# Substitutions in a nanobody against a HicA family toxin

The starting design is a 118-residue nanobody (VHH), modelled with its three CDR loops and part of its framework against a type II toxin-antitoxin system HicA family toxin from Candidatus Vogelbacteria.

Target sequence: MSKLPALKPKHAIKILTKLGFTEKRQKGSHKIFENSAGTVFVIAVHGNKELRAGITHELRQVSGLSDDEFLKLLKK

Starting design: QVKLEESGGGLVQAGGSLRLSCAASGRTSRIITMGWFRQTPGKERELVAPIMVHNGITHYADSVKGRFTISRDNAKSTVYLQMNSLKPEDTAVYYCAAQELFKTNLYWGPGTQVTVSS

The two are predicted to dock like this:
């Protein structure tokens, strides 16, 4: 979504951790995160480059938060 | 603050079908994932299928893929597990689990027994 910023890997990992995900394994550039209920979230990490378009929206969807609530989460 | 209650378990012959339900009550608005686990005596609980409640993304354990389907009715705060082509190896206590936003702990239901006879 155009209202949500692109994230660098460090920031996305911080958010995934707040959402209850932990990194379980890595396959090449892909980091595979799992939460306690067994769902997965995958990010492709290429150094410090911003993650692909859409990742921030997908994280918001997982959380169920509104755009405004999610933006507040990003700034913490 | 979240309570989970499973139903639909029972005895069925191999090749048959069962549909499990898990109703969530209490503070359900913060649930982000629900799902099904199962356990036989003396073994660890194994994940059967989770579902992300806000986008419907799910997956299945290899042992049930193609035979089981998880679904959710958001209006009822309920998840279902449709179990087809049941095998004796599917015999277990089936547990519903839920995970809240910002939490890592799971809420668990009391479980429902599924017994598949050969």
């Amino acid at each position: 979504m155009s209202k949500l910023p692109a994230l660098k890997p460090k920031h996305a990992i911080k958010i995934l951790t707040k959402l209850g995900f932990t990194e379980k394994r890595q396959k090449g550039s892909h980091k595979i995160f799992e939460n306690s209920a067994g769902t997965v979230f995958v990010i492709a990490v290429h150094g410090n480059k911003e993650l692909r378009a859409g990742i921030t929206h997908e994280l918001r969807q997982v959380s169920g938060l509104s755009d405004d609530e999610f933006l507040k989460l990003l700034k913490k | 603050q979240v309570k989970l209650e499973e139903s639909g378990g029972g005895l069925v012959q191999a090749g048959g079908s069962l549909r499990l339900s898990c109703a969530a009550s209490g503070r359900t608005s913060r649930i982000i994932t629900m799902g099904w686990f199962r356990q036989t005596p003396g073994k660890e609980r194994e994940l059967v299928a989770p579902i992300m409640v806000h986008n419907g993304i799910t997956h299945y354990a290899d042992s049930v893929k193609g035979r089981f389907t998880i679904s959710r009715d958001n209006a009822k705060s309920t998840v279902y597990l449709q179990m087809n082509s049941l095998k004796p190896e599917d015999t277990a206590v089936y547990y519903c689990a839920a995970q809240e936003l910002f939490k890592t702990n799971l809420y668990w239901g009391p479980g429902t027994q599924v017994t598949v006879s050969s």

All structures and binding effects here are computed predictions, not experimental measurements. Numbering is sequential along each chain and follows no antibody scheme.

The binder surrounds a turn running from target Asn35 to Thr39. Binder Thr33, His59, Gln99 and Thr104 hydrogen bond to this stretch, while binder Phe37, Leu47, Pro50 and Leu106 rest against it. Alongside, binder Ile32, Met52, Leu101 and Phe102 cover a mostly hydrophobic patch formed by target Phe21, Val62, Ser63, Leu65 and Leu73.

Each mutant is made from the running best, initially the starting design, and a substitution is carried forward only where stated.

## 1. T33I

Binder Thr33, in CDR1, hydrogen bonds to target Asn35 and touches Ala37 and Thr39. The complex with the T33I mutant is predicted to be far less tight than with the running best. No reliable binding arrangement emerges. Isoleucine removes the hydroxyl and adds bulk, both probably unwelcome so close to the turn.

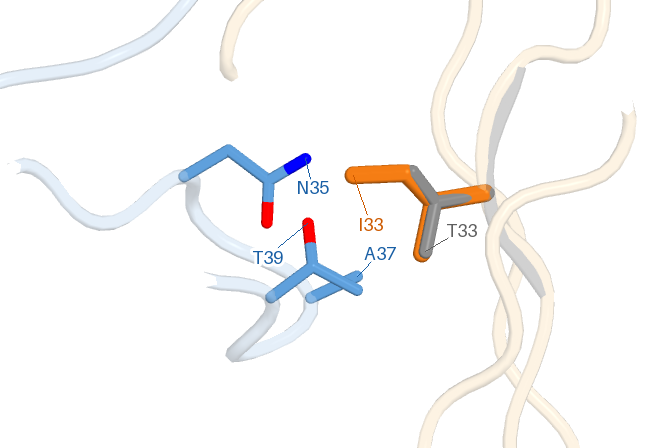
T33I overlaid on the earlier design's pose, with the old side chain gray, the new one orange, and target Asn35, Ala37 and Thr39 blue. In every panel, a dashed line is a polar contact in that particular model; a bond that most other predictions lack is treated as absent in the text.

## 2. I51F

Binder Ile51, in CDR2, only grazes target Thr39. The binder bearing I51F is expected to stick about as well as the running best. Phenylalanine makes the same marginal contact, so its ring probably offers the target little extra surface.

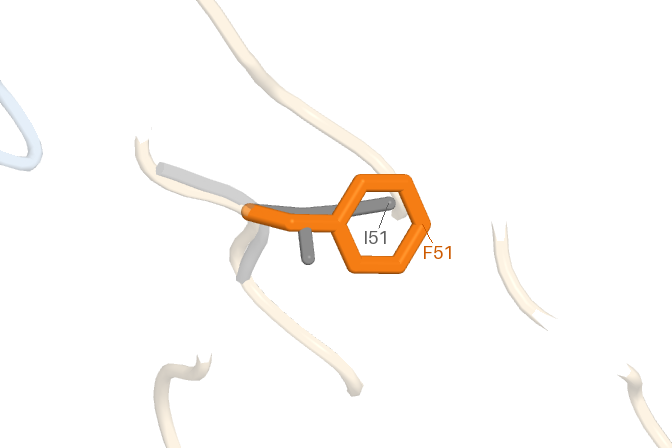
I51F, with no target residue near enough to be drawn.

## 3. L106Y

Binder Leu106, in CDR3, lies against target Ser36 and Ala37. In the prediction, the L106Y mutant looks like a much worse binder than the running best. Its placement on the target is uncertain. A long, rigid tyrosine may not fit where leucine meets the turn.

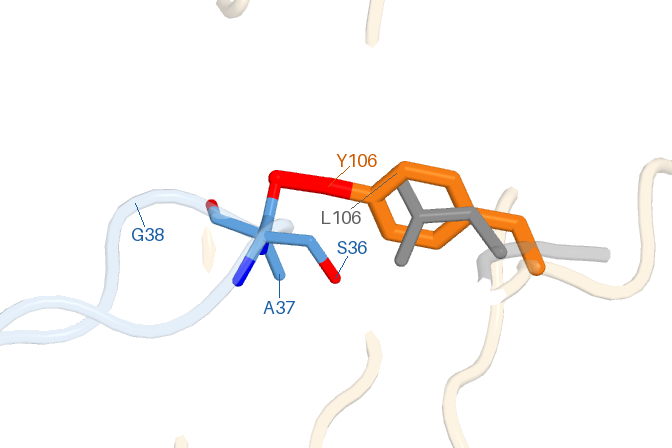
L106Y beside target Ser36, Ala37 and Gly38.

## 4. F102K

Binder Phe102, in CDR3, packs against target Leu73. The F102K mutant's computed binding falls far short of the running best. Lysine merely brushes target Lys18, Leu19 and Leu73. Losing the ring's hydrophobic packing is the likely cost, and a positive charge near target Lys18 may add to it.

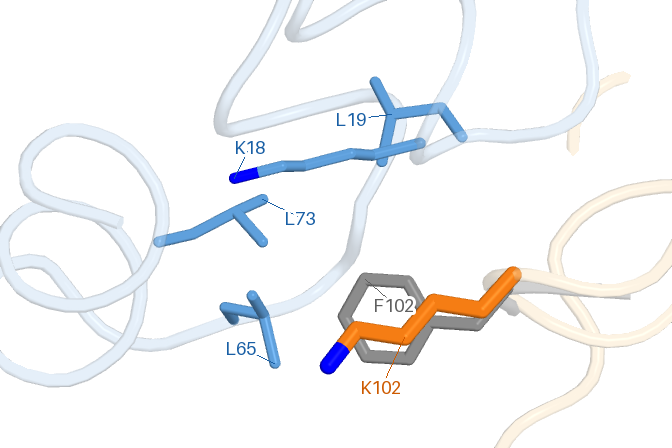
F102K with target Lys18, Leu19, Leu65 and Leu73.

## 5. P50L

Binder Pro50, in CDR2, sits against target Gly38 and Thr39. The P50L mutant is predicted to bind much less tightly than the running best. It cannot be placed on the target with confidence. The target's glycine allows a close approach, which plausibly suits compact proline and leaves no room for leucine.

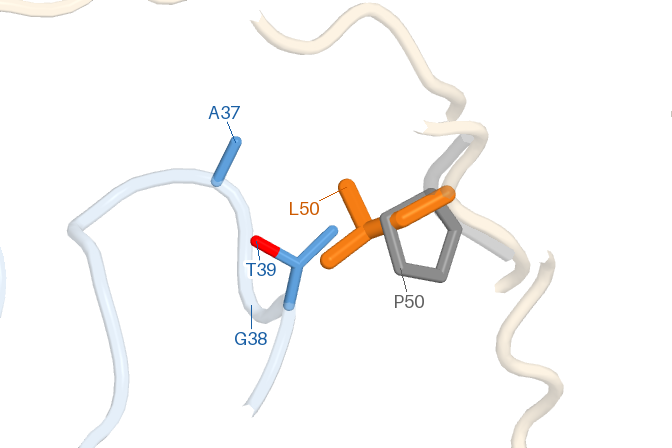
P50L overlaid on the earlier design's pose, with target Ala37, Gly38 and Thr39.

## 6. L101I

Binder Leu101, in CDR3, touches target Ser63 and Leu65. With L101I, the binder is expected to hold on about as well as the running best. Isoleucine keeps those neighbours and also reaches target Leu19. The site seems to accept either branching pattern, and the added contact brings no clear benefit.

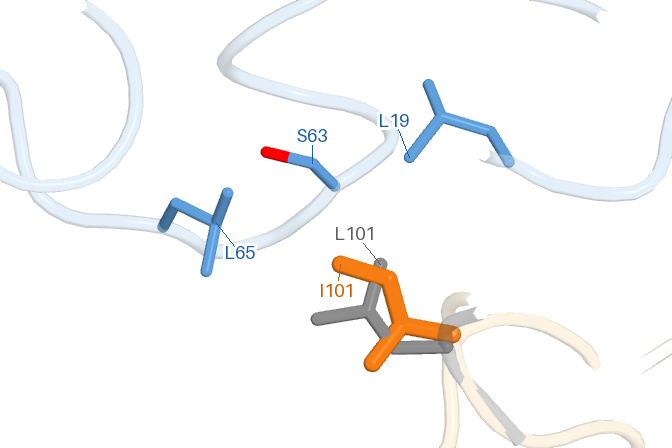
L101I among target Leu19, Ser63 and Leu65.

## 7. L101R

L101R puts a charged side chain in place of the same leucine, beside target Ser63 and Leu65. As modelled, this mutant looks neither better nor worse than the running best. Arginine hydrogen bonds to the target's Ser63 backbone and still leans on Leu65, while binder Phe102 gains contact with target Leu19. Its long aliphatic stem probably stands in for leucine.

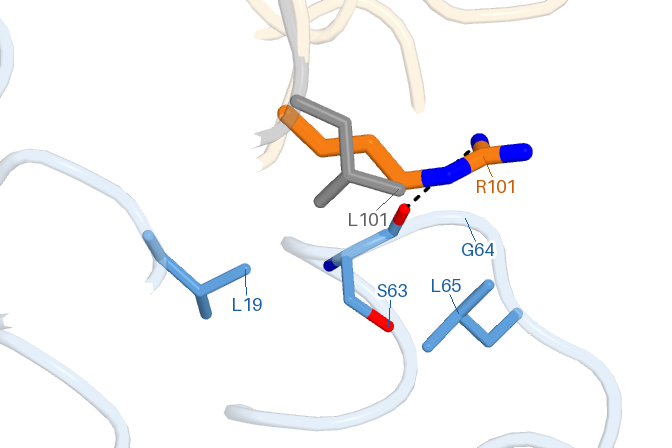
L101R with target Leu19, Ser63, Gly64 and Leu65.

## 8. Q99M

Binder Gln99, in CDR3, rests on target Asn35 and hydrogen bonds to it and to the backbone of Ser36 and Ala37. The Q99M mutant's predicted binding parallels that of the running best. Methionine keeps the packing without the hydrogen bonds. Those bonds may barely repay the cost of taking a polar group out of water.

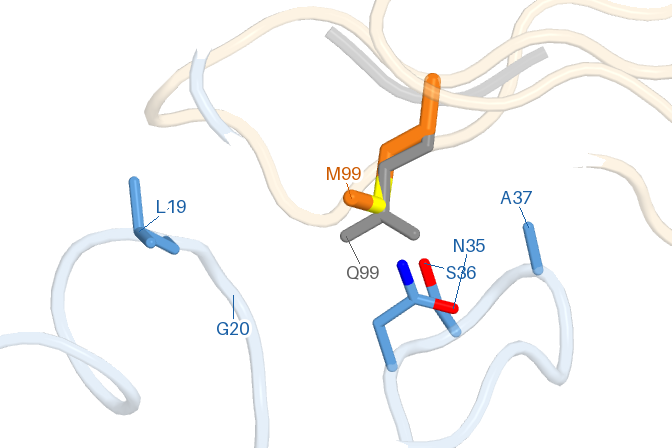
Q99M near target Leu19, Gly20, Asn35, Ser36 and Ala37.

## 9. T104Y

Binder Thr104, in CDR3, hydrogen bonds through its backbone to target Ser36. The T104Y complex is computed to be about as tight as that of the running best. The backbone bond survives and the ring meets target Gly20, but binder Gln99 loses its bonds to the backbone of target Ser36 and Ala37. Gain and loss may cancel.

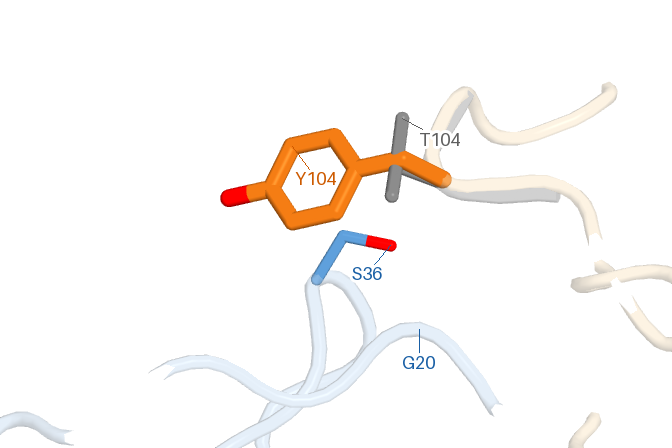
T104Y next to target Gly20 and Ser36.

## 10. I32F

Binder Ile32, in CDR1, touches target Ser63. The binder bearing I32F is predicted to stick better than the running best, and the substitution is carried forward.

The ring lies against target Phe21, Asn35 and Val62, probably filling the hydrophobic patch more fully. CDR3 contacts also change: binder Leu101 reaches target Leu19, and binder Phe102 forms a backbone-to-backbone hydrogen bond with that same residue. Binder Gln99 trades its bond to target Asn35 for one to the Gly20 backbone.

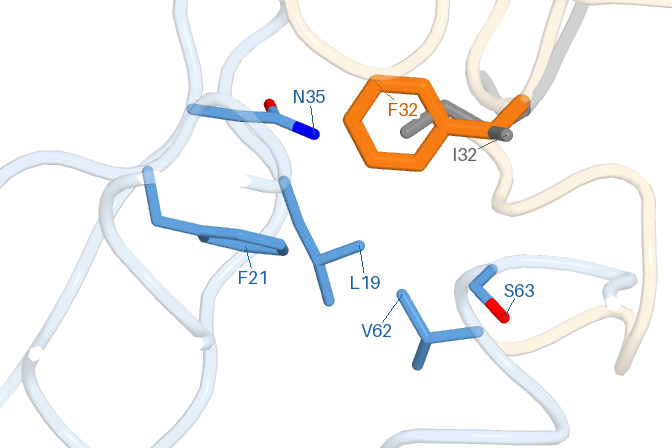
I32F among target Leu19, Phe21, Asn35, Val62 and Ser63.

## 11. H54L

Binder His54, in CDR2, covers target Gly64 in a loop. The modelled H54L mutant looks like a far worse binder than the running best, which now carries Phe32. Leucine still touches Gly64, and binder His59 gains contact with target Val40, but the bonds from binder Gln99 and Phe102 to target Gly20 and Leu19 disappear. A flat, polar ring may seat the binder better, though the local contacts do not explain so large a drop.

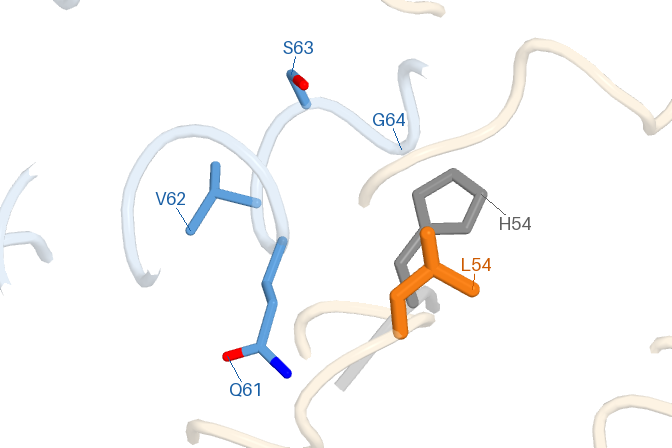
H54L beside target Gln61, Val62, Ser63 and Gly64.

## 12. P50T

P50T replaces the binder proline resting on target Gly38 and Thr39 with a small polar residue. Its computed binding greatly underperforms that of the running best. Threonine touches target Ala37 and Thr39, and binder Thr33 loses contact with the latter. Binder His59 and Phe102 also lose their bonds to the backbone of target Gly38 and Leu19. Since both leucine and threonine fare badly, proline's shape and rigidity probably matter beyond its size.

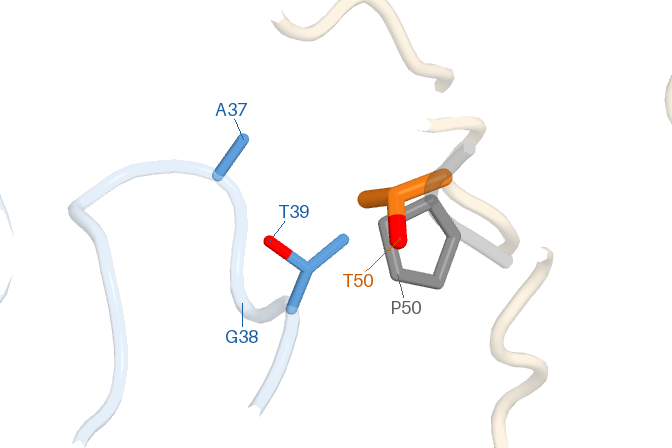
P50T with target Ala37, Gly38 and Thr39.

## 13. F102W

Binder Phe102 now contacts target Leu19 and Leu73 and shares a backbone hydrogen bond with Leu19. The F102W mutant is predicted to bind far less tightly than the running best. Tryptophan spreads over target Lys18, Leu19, Leu65 and Leu73, but the backbone bond is gone. Binder Gln99 loses its bond to target Gly20, and binder Phe32 and Leu101 part from target Asn35 and Leu19, respectively. The larger ring seems to gain contact at its neighbours' expense.

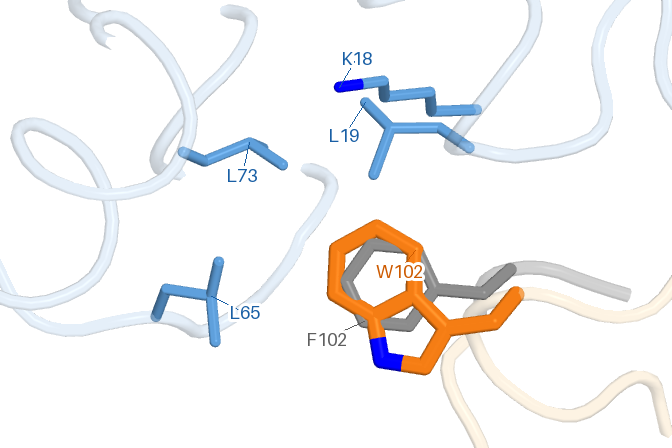
F102W among target Lys18, Leu19, Leu65 and Leu73.

## 14. T33S

T33S removes a methyl group from binder Thr33, which bonds to target Asn35 and touches Ala37 and Thr39. This binder is expected to stick better than the running best, and Ser33 is carried forward alongside Phe32. Serine gives up the packing but hydrogen bonds to target Thr39 as well as Asn35. Without the methyl, the hydroxyl is probably freer to orient toward these polar partners.

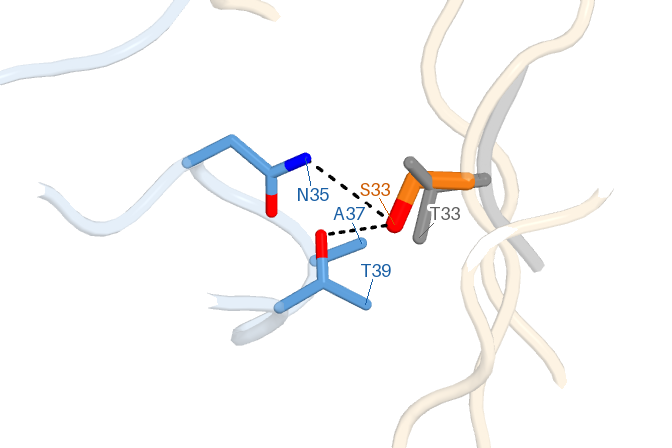
T33S beside target Asn35, Ala37 and Thr39.

## 15. S33L

S33L exchanges the new binder serine, bonded to target Asn35 and Thr39, for a larger nonpolar residue. In the prediction, the mutant looks like a much worse binder than the running best. No dependable pose is found. As with isoleucine, the likely problem is too much bulk with no hydroxyl.

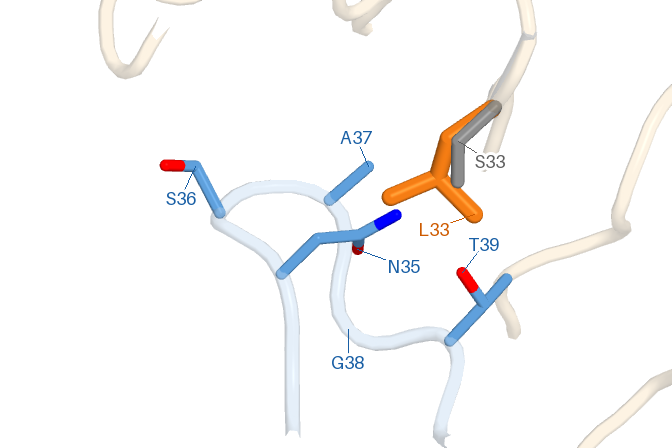
S33L overlaid on the earlier design's pose, with target Asn35 through Thr39.

## 16. S33V

S33V puts a threonine-sized nonpolar residue where binder Ser33 bonds to target Asn35 and Thr39. The mutant's predicted binding underperforms that of the running best. Valine touches target Ala37 and makes no hydrogen bond. Binder Pro50, Met52 and Gln99 lose their packing against target Gly38, Phe21 and Asn35, respectively. Valine's smaller size may explain why it costs less than leucine.

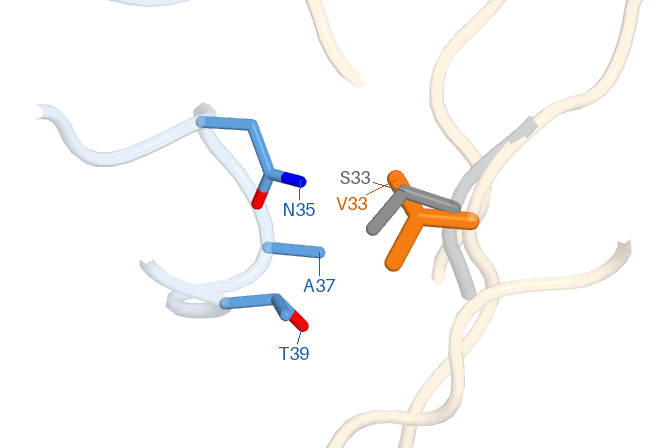
S33V with target Asn35, Ala37 and Thr39.

## 17. F102W with Ser33 present

Binder Phe102 still contacts target Leu19 and Leu73 and bonds to the Leu19 backbone. In this background, the F102W complex is computed to be far less tight than that of the running best. This time its geometry is too uncertain to assign contacts. Ser33 apparently does nothing to make room for the larger ring.

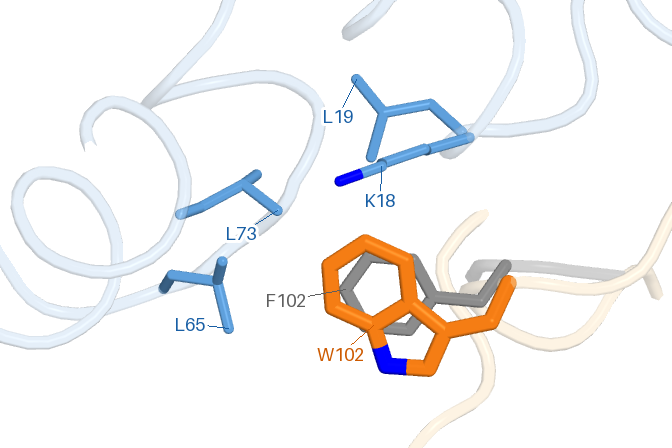
F102W near target Lys18, Leu19, Leu65 and Leu73.

## 18. L106I

L106I moves the branch point of the binder leucine lying on target Ser36 and Ala37. The resulting binder is predicted to stick much worse than the running best. Isoleucine keeps those contacts, yet binder Ser33 loses its bond to target Asn35. Branching next to the backbone may shift how the binder sits on the turn. Together with the tyrosine result, this suggests a strict shape requirement.

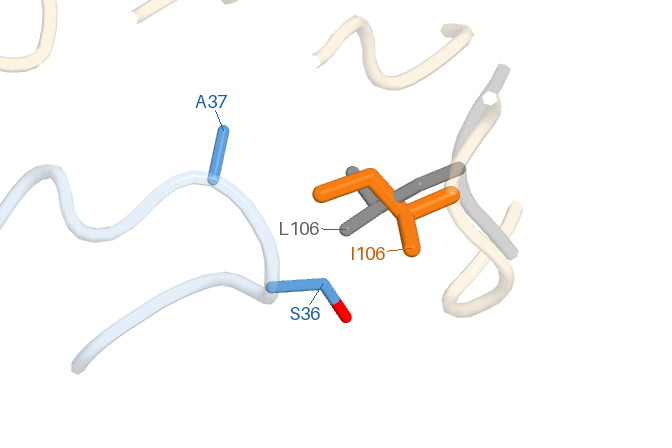
L106I beside target Ser36 and Ala37.

## 19. N55E

Binder Asn55, in CDR2, touches Gln61 on a target helix. As modelled, the N55E mutant looks like a worse binder than the running best. Glutamate keeps that contact, so packing does not explain the result. Repulsion from nearby target Glu58 is one possibility.

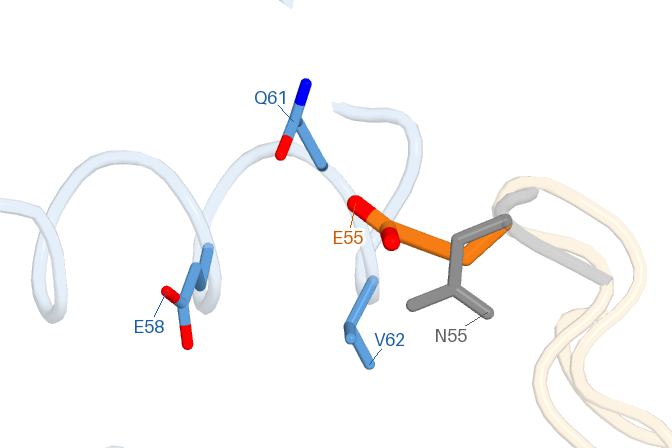
N55E with target Glu58, Gln61 and Val62.

## The resulting design

The best design overall carries I32F and T33S. It is predicted to bind better than the starting design, and its interface is modelled with confidence.

Final sequence: QVKLEESGGGLVQAGGSLRLSCAASGRTSRIFSMGWFRQTPGKERELVAPIMVHNGITHYADSVKGRFTISRDNAKSTVYLQMNSLKPEDTAVYYCAAQELFKTNLYWGPGTQVTVSS

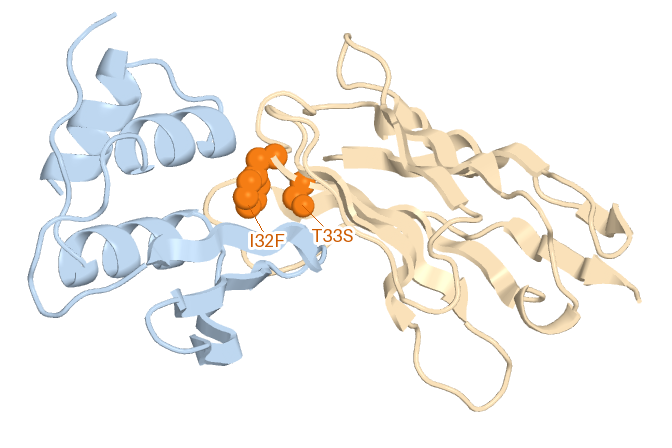
The whole final complex, with the target pale blue, the binder pale orange, and the I32F and T33S side chains as orange spheres.

## What this target wants from a binder

The predictions favor a close fit around the target's Asn35 to Thr39 turn. Binder position 33 does best with serine, whose small side chain bonds to both ends of the turn, while valine, isoleucine and leucine all weaken predicted binding. Binder Pro50 and Leu106 appear to need their particular shapes, since even threonine at 50 or isoleucine at 106 is very costly.

On the hydrophobic patch, the predictions favor phenylalanine at binder position 32, against target Phe21 and Val62, and at 102, against target Leu19 and Leu73. Neither lysine nor tryptophan suits 102, and several poorer mutants lose its backbone bond to target Leu19. In CDR2, the predictions favor keeping binder His54 over target Gly64 and avoiding glutamate at 55.

Binder positions 51, 99, 101 and 104 tolerate the substitutions tried in the starting design, without a predicted gain. Added contact alone is a poor guide here: the favored substitutions improve the local fit while keeping most of the surrounding hydrogen bonds.